# Reshaping a minibinder against a DUF4296 protein

The target was a DUF4296 domain-containing protein from Flavobacteriales. Its binding site combined an extended loop with neighboring helices that carried aromatic and charged side chains.

Target sequence: MKYITITVLFLLTLFSCEKSKIPTEPKKNERIITMNQITTNYDTLVNKVKLKGSIDAYDELFFSFMDSNEAERTDSMMVYSKIMAEKYNYQKAYLDYFKALCEKFNIYIDYPHYDKLDISKMPEDSKKQAKGWLNQMLEKKIITKEQYDAIKK

The 89-residue starting binder: MKVYKSPDKKITVYEKEEDGNLIHLLVQPDEGVTYRADIDLNAPLKLARAKVKDEKGEDYTLAILKVEDSIIVFIKDKYGYREIKLEEQ

Folding the sequences together gives this model.
Amino acid sequence: MKYITITVLFLLTLFSCEKSKIPTEPKKNERIITMNQITTNYDTLVNKVKLKGSIDAYDELFFSFMDSNEAERTDSMMVYSKIMAEKYNYQKAYLDYFKALCEKFNIYIDYPHYDKLDISKMPEDSKKQAKGWLNQMLEKKIITKEQYDAIKK
Amino acid sequence: MKVYKSPDKKITVYEKEEDGNLIHLLVQPDEGVTYRADIDLNAPLKLARAKVKDEKGEDYTLAILKVEDSIIVFIKDKYGYREIKLEEQ
């Protein structure tokens, strides 16, 4: 009964002609990492930042701004990064605040590169604020003297 | 099912809607690990994230935000973040 074998093989080739053009499943044997939806209440994150200096809450709070426009994100980052830097001495928050301050004046920092950073054209009051913040970063050794001196002021 | 790609085509996201307000996302970079997210569209923030390590053991966060007609991927590290708006195919 050789024709039965041929018929089965022919049917298998017909099933191979699927119209599926887009993969709908992950590749076999590939590990899959679960991404978790943010469910923490905004006011809870704000309270943990203000009252406890929680680094984890500060990092989560960043994502809470992501559905806002750039100006709103920048303003919010300045508020909470200042708290984390000055009240809780979180060194990364000094960098976050300075970056947000520069963004208000269309100055975009490419950390850790400082040699192209120019704050000389900021309005005088804002430039004074930025210089004062840079001095704090230098005193706290968040930036080096070489990095500080590379910034055009 | 909807499919989204980054402009450079290096990230593909597959979206499958379940009954109700839940969507399933499969996030497939050309290189590296595949990710999944279940997003409740009724939640105030339609964003999921995972903290991961790069090849050198440094931490970064991969996040995905569902907006009305698009998907935005965020990659956040110690220096800042990038956002990548995906285009529906």

All structures and binding outcomes here were computational estimates, and none was measured. Each mutant was built on the best design so far, called the parent sequence, and every change was to the binder.

## Mutant 1

Leucine 65, which rested against target Asp67, was changed to glycine. The predicted effect on binding was unfavorable, so the parent sequence stayed. Gly65 made no lasting contact, and the binder shifted. Glycine probably cost both packing and strand stability.

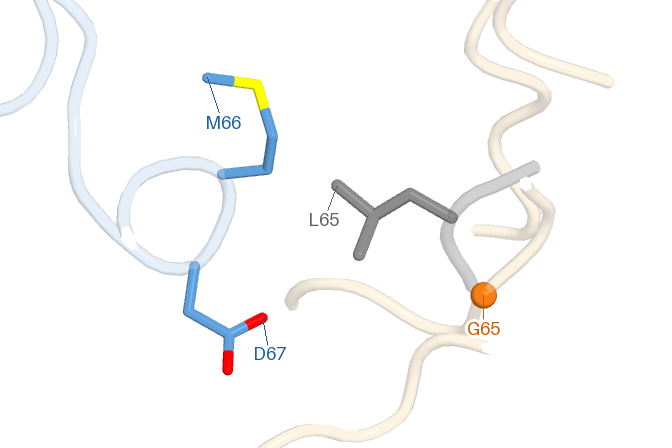
Leucine 65 to glycine, with the old side chain in gray, the new residue in orange, and target Met66 and Asp67 in blue. Throughout, dashed lines are the polar contacts of just the one model drawn; a bond that most other predictions lack is treated as absent in the text.

## Mutant 2

Lysine 76 was changed to arginine. The lysine had formed a salt bridge with target Asp59 and touched Phe62 and Phe63, close to the like charge of Lys92.

This variant was predicted to perform better than the parent sequence and replaced it. In a shifted pose, Arg76 kept the aromatic contacts and bridged both target Asp59 and Asp96. Its broad guanidinium group likely let it span two acids, despite the nearby lysine.

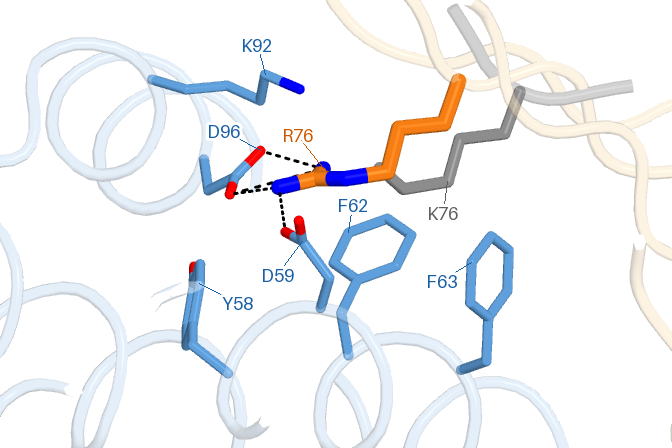
Lysine 76 to arginine, with target Asp59, Phe62, Phe63, Lys92 and Asp96.

## Mutant 3

This mutant combined tyrosine 35 to isoleucine, alanine 48 to threonine and aspartate 77 to tryptophan. On the target, the tyrosine had touched Ile33 and Met35, the alanine Met35 and Asn36, and the aspartate had grazed Lys92.

The modelled variant engaged the target far less strongly than the parent sequence and was dropped. Ile35 kept its partners, Thr48 hydrogen bonded to the target loop's backbone, and Trp77 reached target Tyr111. The binder shifted, but these contacts did not explain the loss.

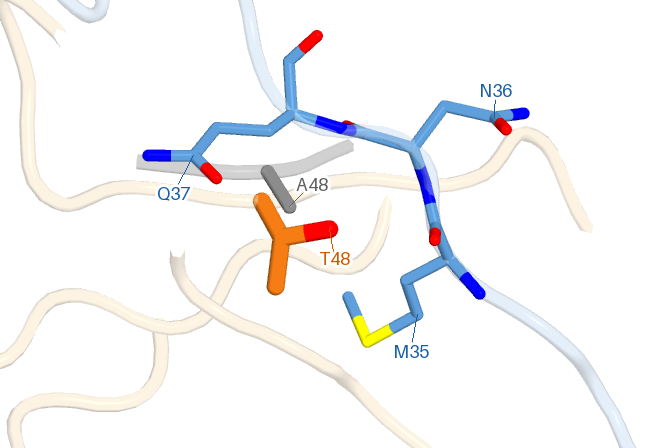
Alanine 48 to threonine, with target Met35, Asn36 and Gln37.

## Mutant 4

The binder was altered by arginine 49 to isoleucine and arginine 76 to glutamine. Arg49 had paired with target Glu60 and touched Ile38 and Phe63, while Arg76 had bridged target Asp59 and Asp96.

Its predicted grip loosened greatly, and the parent sequence stayed. Both replacements still touched target Phe63, but their positions lost all salt bridges and the pose moved. Losing charge pairing at both sites was the likely cause.

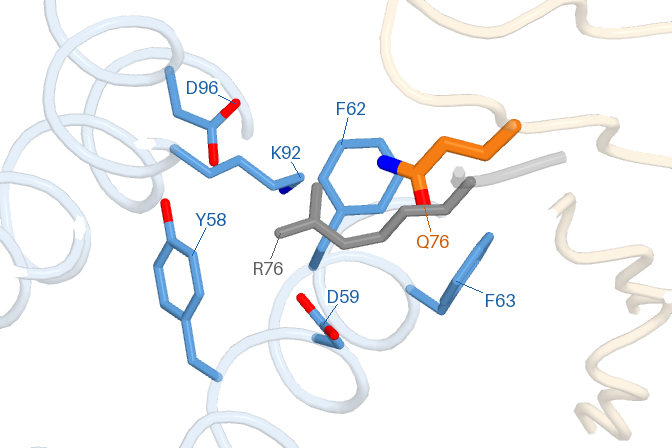
Arginine 76 to glutamine, with target Asp59, Phe62, Phe63 and Asp96.

## Mutant 5

The changes were threonine 34 to valine, valine 52 to isoleucine and arginine 76 to glutamine. Thr34 had paired backbones with target Ile33, which Val52 only brushed, and Arg76 had held the two target aspartates.

The computed call on binding was unfavorable, and nothing was kept. In a shifted pose, Val34 retained the backbone bond and reached target Pro26, while Ile52 had no stable partner. Gln76 preserved the packing without the salt bridges, again suggesting that charge mattered there.

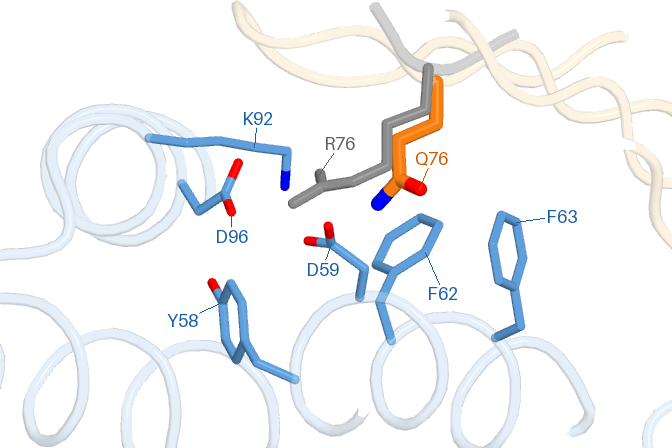
Arginine 76 to glutamine, with target Asp59, Phe63, Lys92 and Asp96.

## Mutant 6

This mutant carried aspartate 40 to asparagine, arginine 49 to valine and alanine 63 to valine. Their old contacts included, respectively, a backbone hydrogen bond to target Gln37, a salt bridge to Glu60 and packing against Phe63.

It was predicted to perform worse than the parent sequence and was discarded. Asn40 and Val63 kept their partners, but Val49 lost target Glu60 and Phe63. That may have been the cost, although no change was isolated.

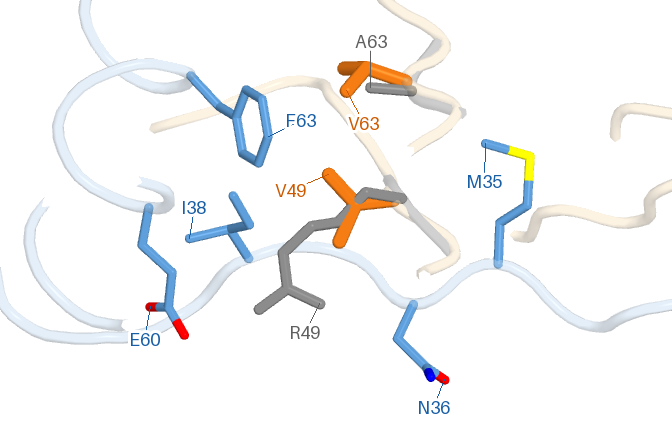
Arginine 49 to valine and alanine 63 to valine, with target Ile38, Glu60 and Phe63.

## Mutant 7

Valine 52 to alanine came with phenylalanine 74 to tyrosine. The valine had grazed target Ile33, and the phenylalanine had lain against target Phe63 and Met66.

The variant engaged the target more strongly in the prediction and became the parent sequence. Tyr74 kept the same partners and Ala52 had no steady one. Elsewhere, binder Tyr81 gained contacts with target Met66 and Lys99, and binder Ala37 with target Met35, so the benefit may have been indirect.

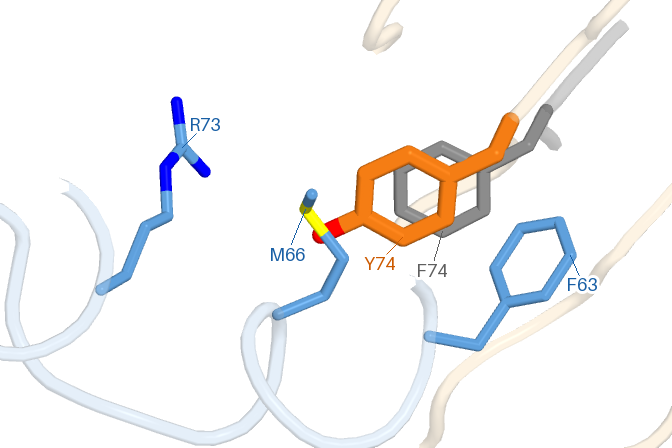
Phenylalanine 74 to tyrosine, with target Phe63, Met66 and Arg73.

## Mutant 8

The binder received glutamine 28 to proline, isoleucine 39 to valine and arginine 76 to glutamine. Gln28 had lacked a stable partner, Ile39 had brushed target Gln37, and Arg76 had bridged the target aspartates.

Its modelled grip loosened greatly, so the parent sequence remained. Val39 settled against target Gln37, but Gln76 again gave up the salt bridges. Pro28 made no lasting contact and may have strained its strand, since proline lacks a backbone hydrogen bond donor.

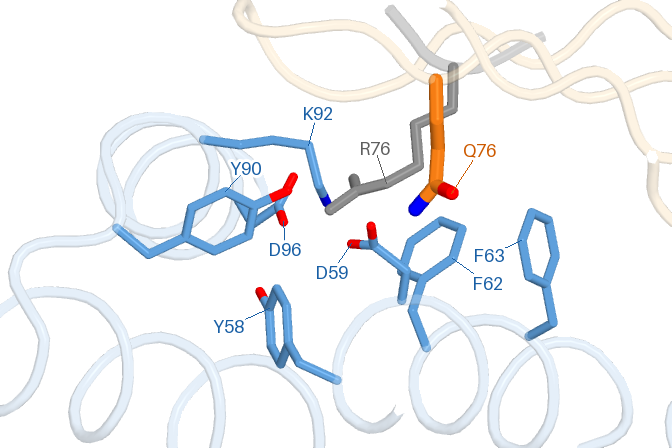
Arginine 76 to glutamine, with target Asp59, Tyr90, Lys92 and Asp96.

## Mutant 9

The changes were lysine 16 to methionine, leucine 45 to arginine and arginine 49 to isoleucine. Lys16 had no regular partner, binder Leu45 had touched target Ile38, Ser64 and Asp67, and Arg49 had paired with target Glu60.

The predicted effect on binding was unfavorable, and the set was dropped. Met16 grazed target Pro26, and Arg45 hydrogen bonded to target Ser64 and the Thr40 backbone. Those gains perhaps failed to offset the lost leucine packing and Glu60 salt bridge.

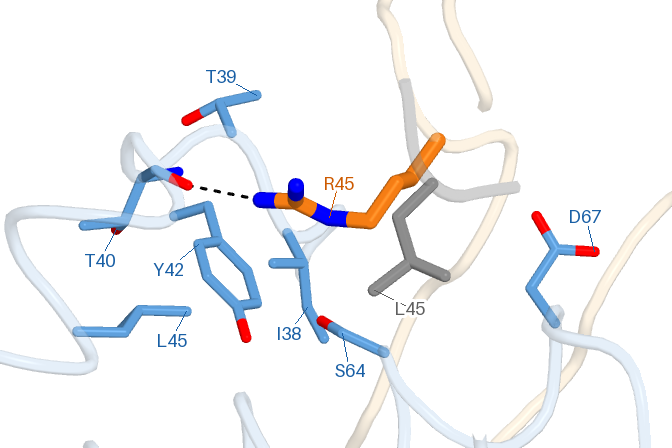
Leucine 45 to arginine, with target Ile38, Thr40, Ser64 and Asp67.

## Mutant 10

Leucine 45 to arginine and arginine 49 to isoleucine were now joined by alanine 63 to valine. The leucine had touched target Ile38, Ser64 and Asp67, the arginine had paired with Glu60, and the alanine had met Phe63.

This variant was predicted to outperform the parent sequence and took its place. Arg45 hydrogen bonded to the backbone of target Ile38 and Thr40 while packing against Ile38 and Ser64. Ile49 touched target Ile38 and Asp59, and Val63 met target Phe63.

Compared with mutant 9, it had Val63 and retained Lys16. Since Val63 had also appeared in mutant 6, the gain probably depended on the combination.

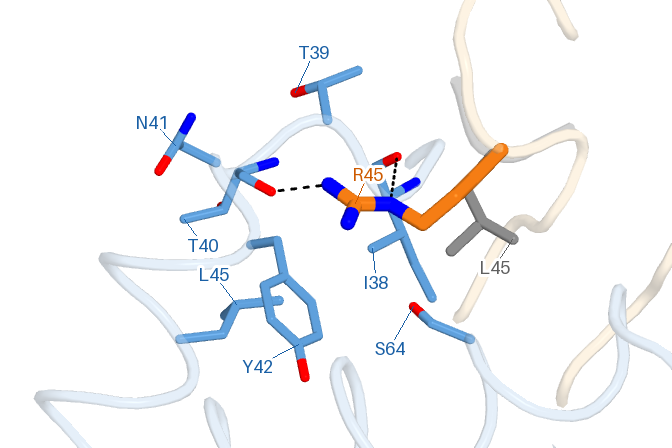
Leucine 45 to arginine, with target Ile38, Thr40 and Ser64.

## Mutant 11

Glutamine 28 to alanine was paired with arginine 45 to phenylalanine. Gln28 by now touched target Pro26 and bonded to the Lys27 backbone, while Arg45 bonded to the backbone of target Ile38 and Thr40.

The modelled variant engaged the target less strongly than the parent sequence and was set aside. Ala28 lost contact, and Phe45 kept the packing without the side-chain hydrogen bonds. Both changes plausibly weakened the hold on the target loop.

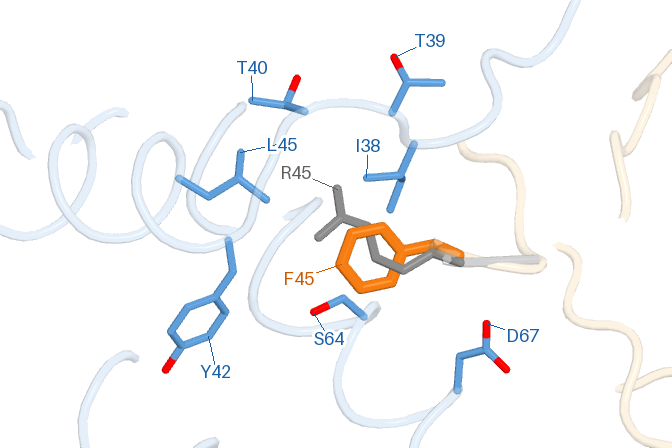
Arginine 45 to phenylalanine, with target Ile38, Thr40 and Ser64.

## Mutant 12

The binder was altered by tyrosine 74 to histidine and glycine 80 to glutamate. Tyr74 had covered target Phe63 and Met66, and Gly80 had skimmed target Leu95 and Tyr111.

Its predicted grip loosened sharply, and neither change was kept. His74 retained its partners, and Glu80 even formed a salt bridge with target Lys99. The smaller, more polar ring may have packed poorly, or the binder loop may have needed glycine's flexibility.

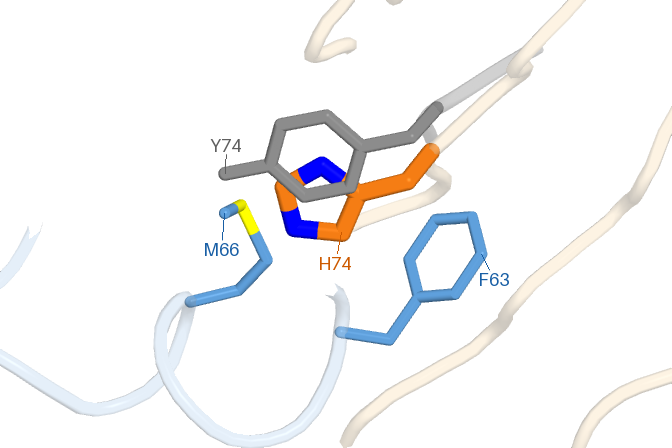
Tyrosine 74 to histidine, with target Phe63 and Met66.

## Mutant 13

The changes were leucine 47 to lysine and lysine 78 to arginine. Leu47 had paired backbones with target Ile38 and leaned on it and Ser64, while Lys78 had grazed target Lys92 and Leu95.

The computed call on binding was strongly unfavorable, so the parent sequence stayed. Arg78 remained peripheral, and Lys47 gained a salt bridge to target Asp67 and contacts with Phe63 and Met66. However, binder Arg45 lost its Ile38 hydrogen bond and Ser64 packing. Partly burying a charge near that arginine probably cost more than it returned.

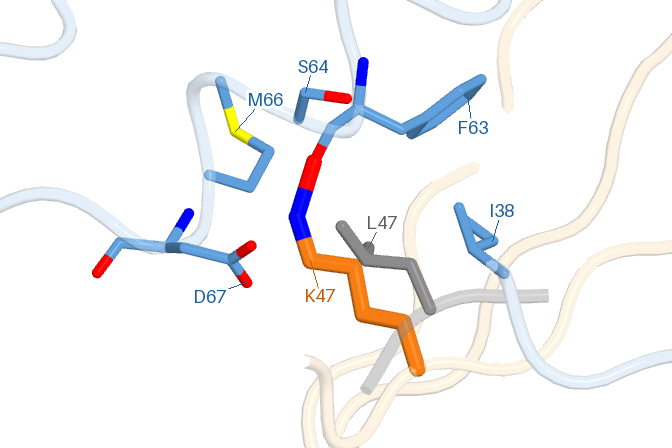
Leucine 47 to lysine, with target Ile38, Phe63, Ser64, Met66 and Asp67.

## Mutant 14

Valine 63, which sat against target Phe63, was changed to leucine. The variant was predicted to perform far worse than the parent sequence and was dropped. Leu63 still met the ring, but binder Arg45 lost its bond to target Ile38, and binder Leu47 left target Ser64. The longer side chain likely crowded a snug site.

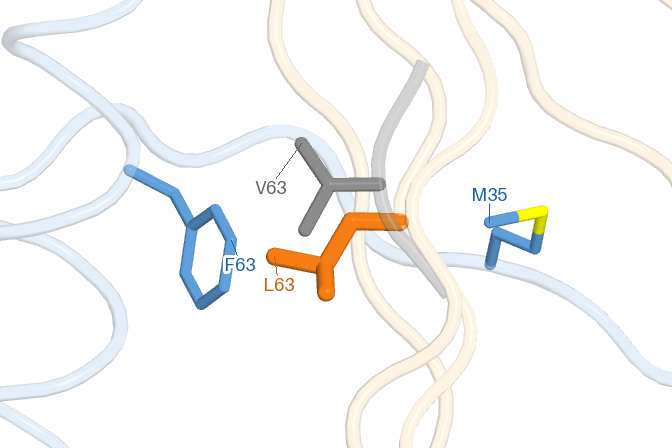
Valine 63 to leucine, with target Met35 and Phe63.

## Mutant 15

This mutant combined leucine 26 to valine, alanine 48 to valine and alanine 50 to tyrosine. The leucine had touched target Pro26, and both alanines target Met35.

It was predicted to engage the target about as strongly as the parent sequence, which was retained. Val26 kept its partner, Val48 added target Asn36 and Gln37, and Tyr50 added target Ile33. Contacts lost at binder Arg45 and Leu47 may have cancelled those gains.

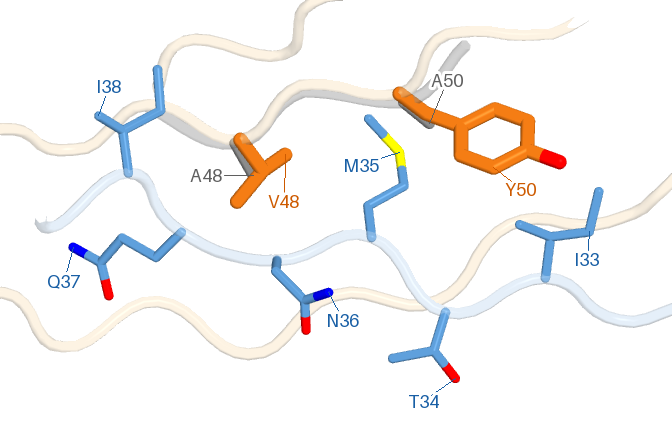
Alanine 48 to valine and alanine 50 to tyrosine, with target Ile33, Met35, Asn36 and Gln37.

## What the predictions favored

The best design was mutant 10, which carried Arg45, Ile49, Ala52, Val63, Tyr74 and Arg76. It was predicted to bind far better than the starting binder, with a confidently modelled interface.

Final sequence: MKVYKSPDKKITVYEKEEDGNLIHLLVQPDEGVTYRADIDLNAPRKLAIAKAKDEKGEDYTLVILKVEDSIIVYIRDKYGYREIKLEEQ

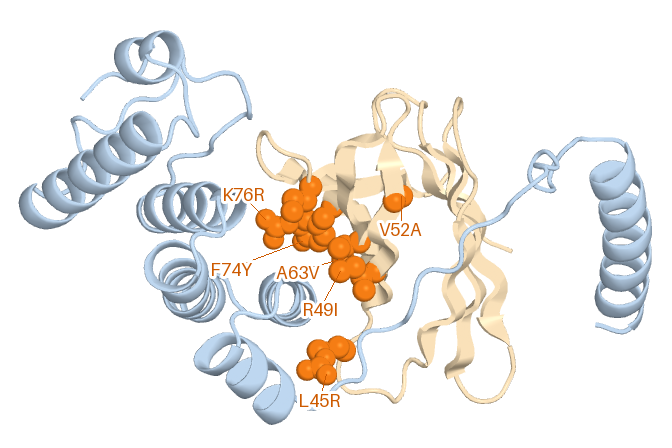
The final complex, with the target in pale blue, the binder in pale orange and side chains that differ from the start as orange spheres.

The predictions favored a binder that held both the target's loop and its helices. Binder positions 34, 36, 47 and 49 paired backbones with the loop from target Ile33 to Ile38, while hydrophobic side chains surrounded target Met35. Arginine at binder position 45 added hydrogen bonds to the loop, but came out ahead only alongside Ile49 and Val63.

Against the helices, the clearest preference was arginine at binder position 76, spanning target Asp59 and Asp96. Around target Phe63 and Met66, the favored binder had compact valine at 63, leucine at 65 and tyrosines at 74 and 81.

The single changes to avoid were glycine at 65 and leucine at 63. Glutamine at 76, lysine at 47, and histidine at 74 with glutamate at 80 also fared poorly, though they were only tried in combinations. Extra contacts, even new salt bridges, did not reliably improve predicted binding.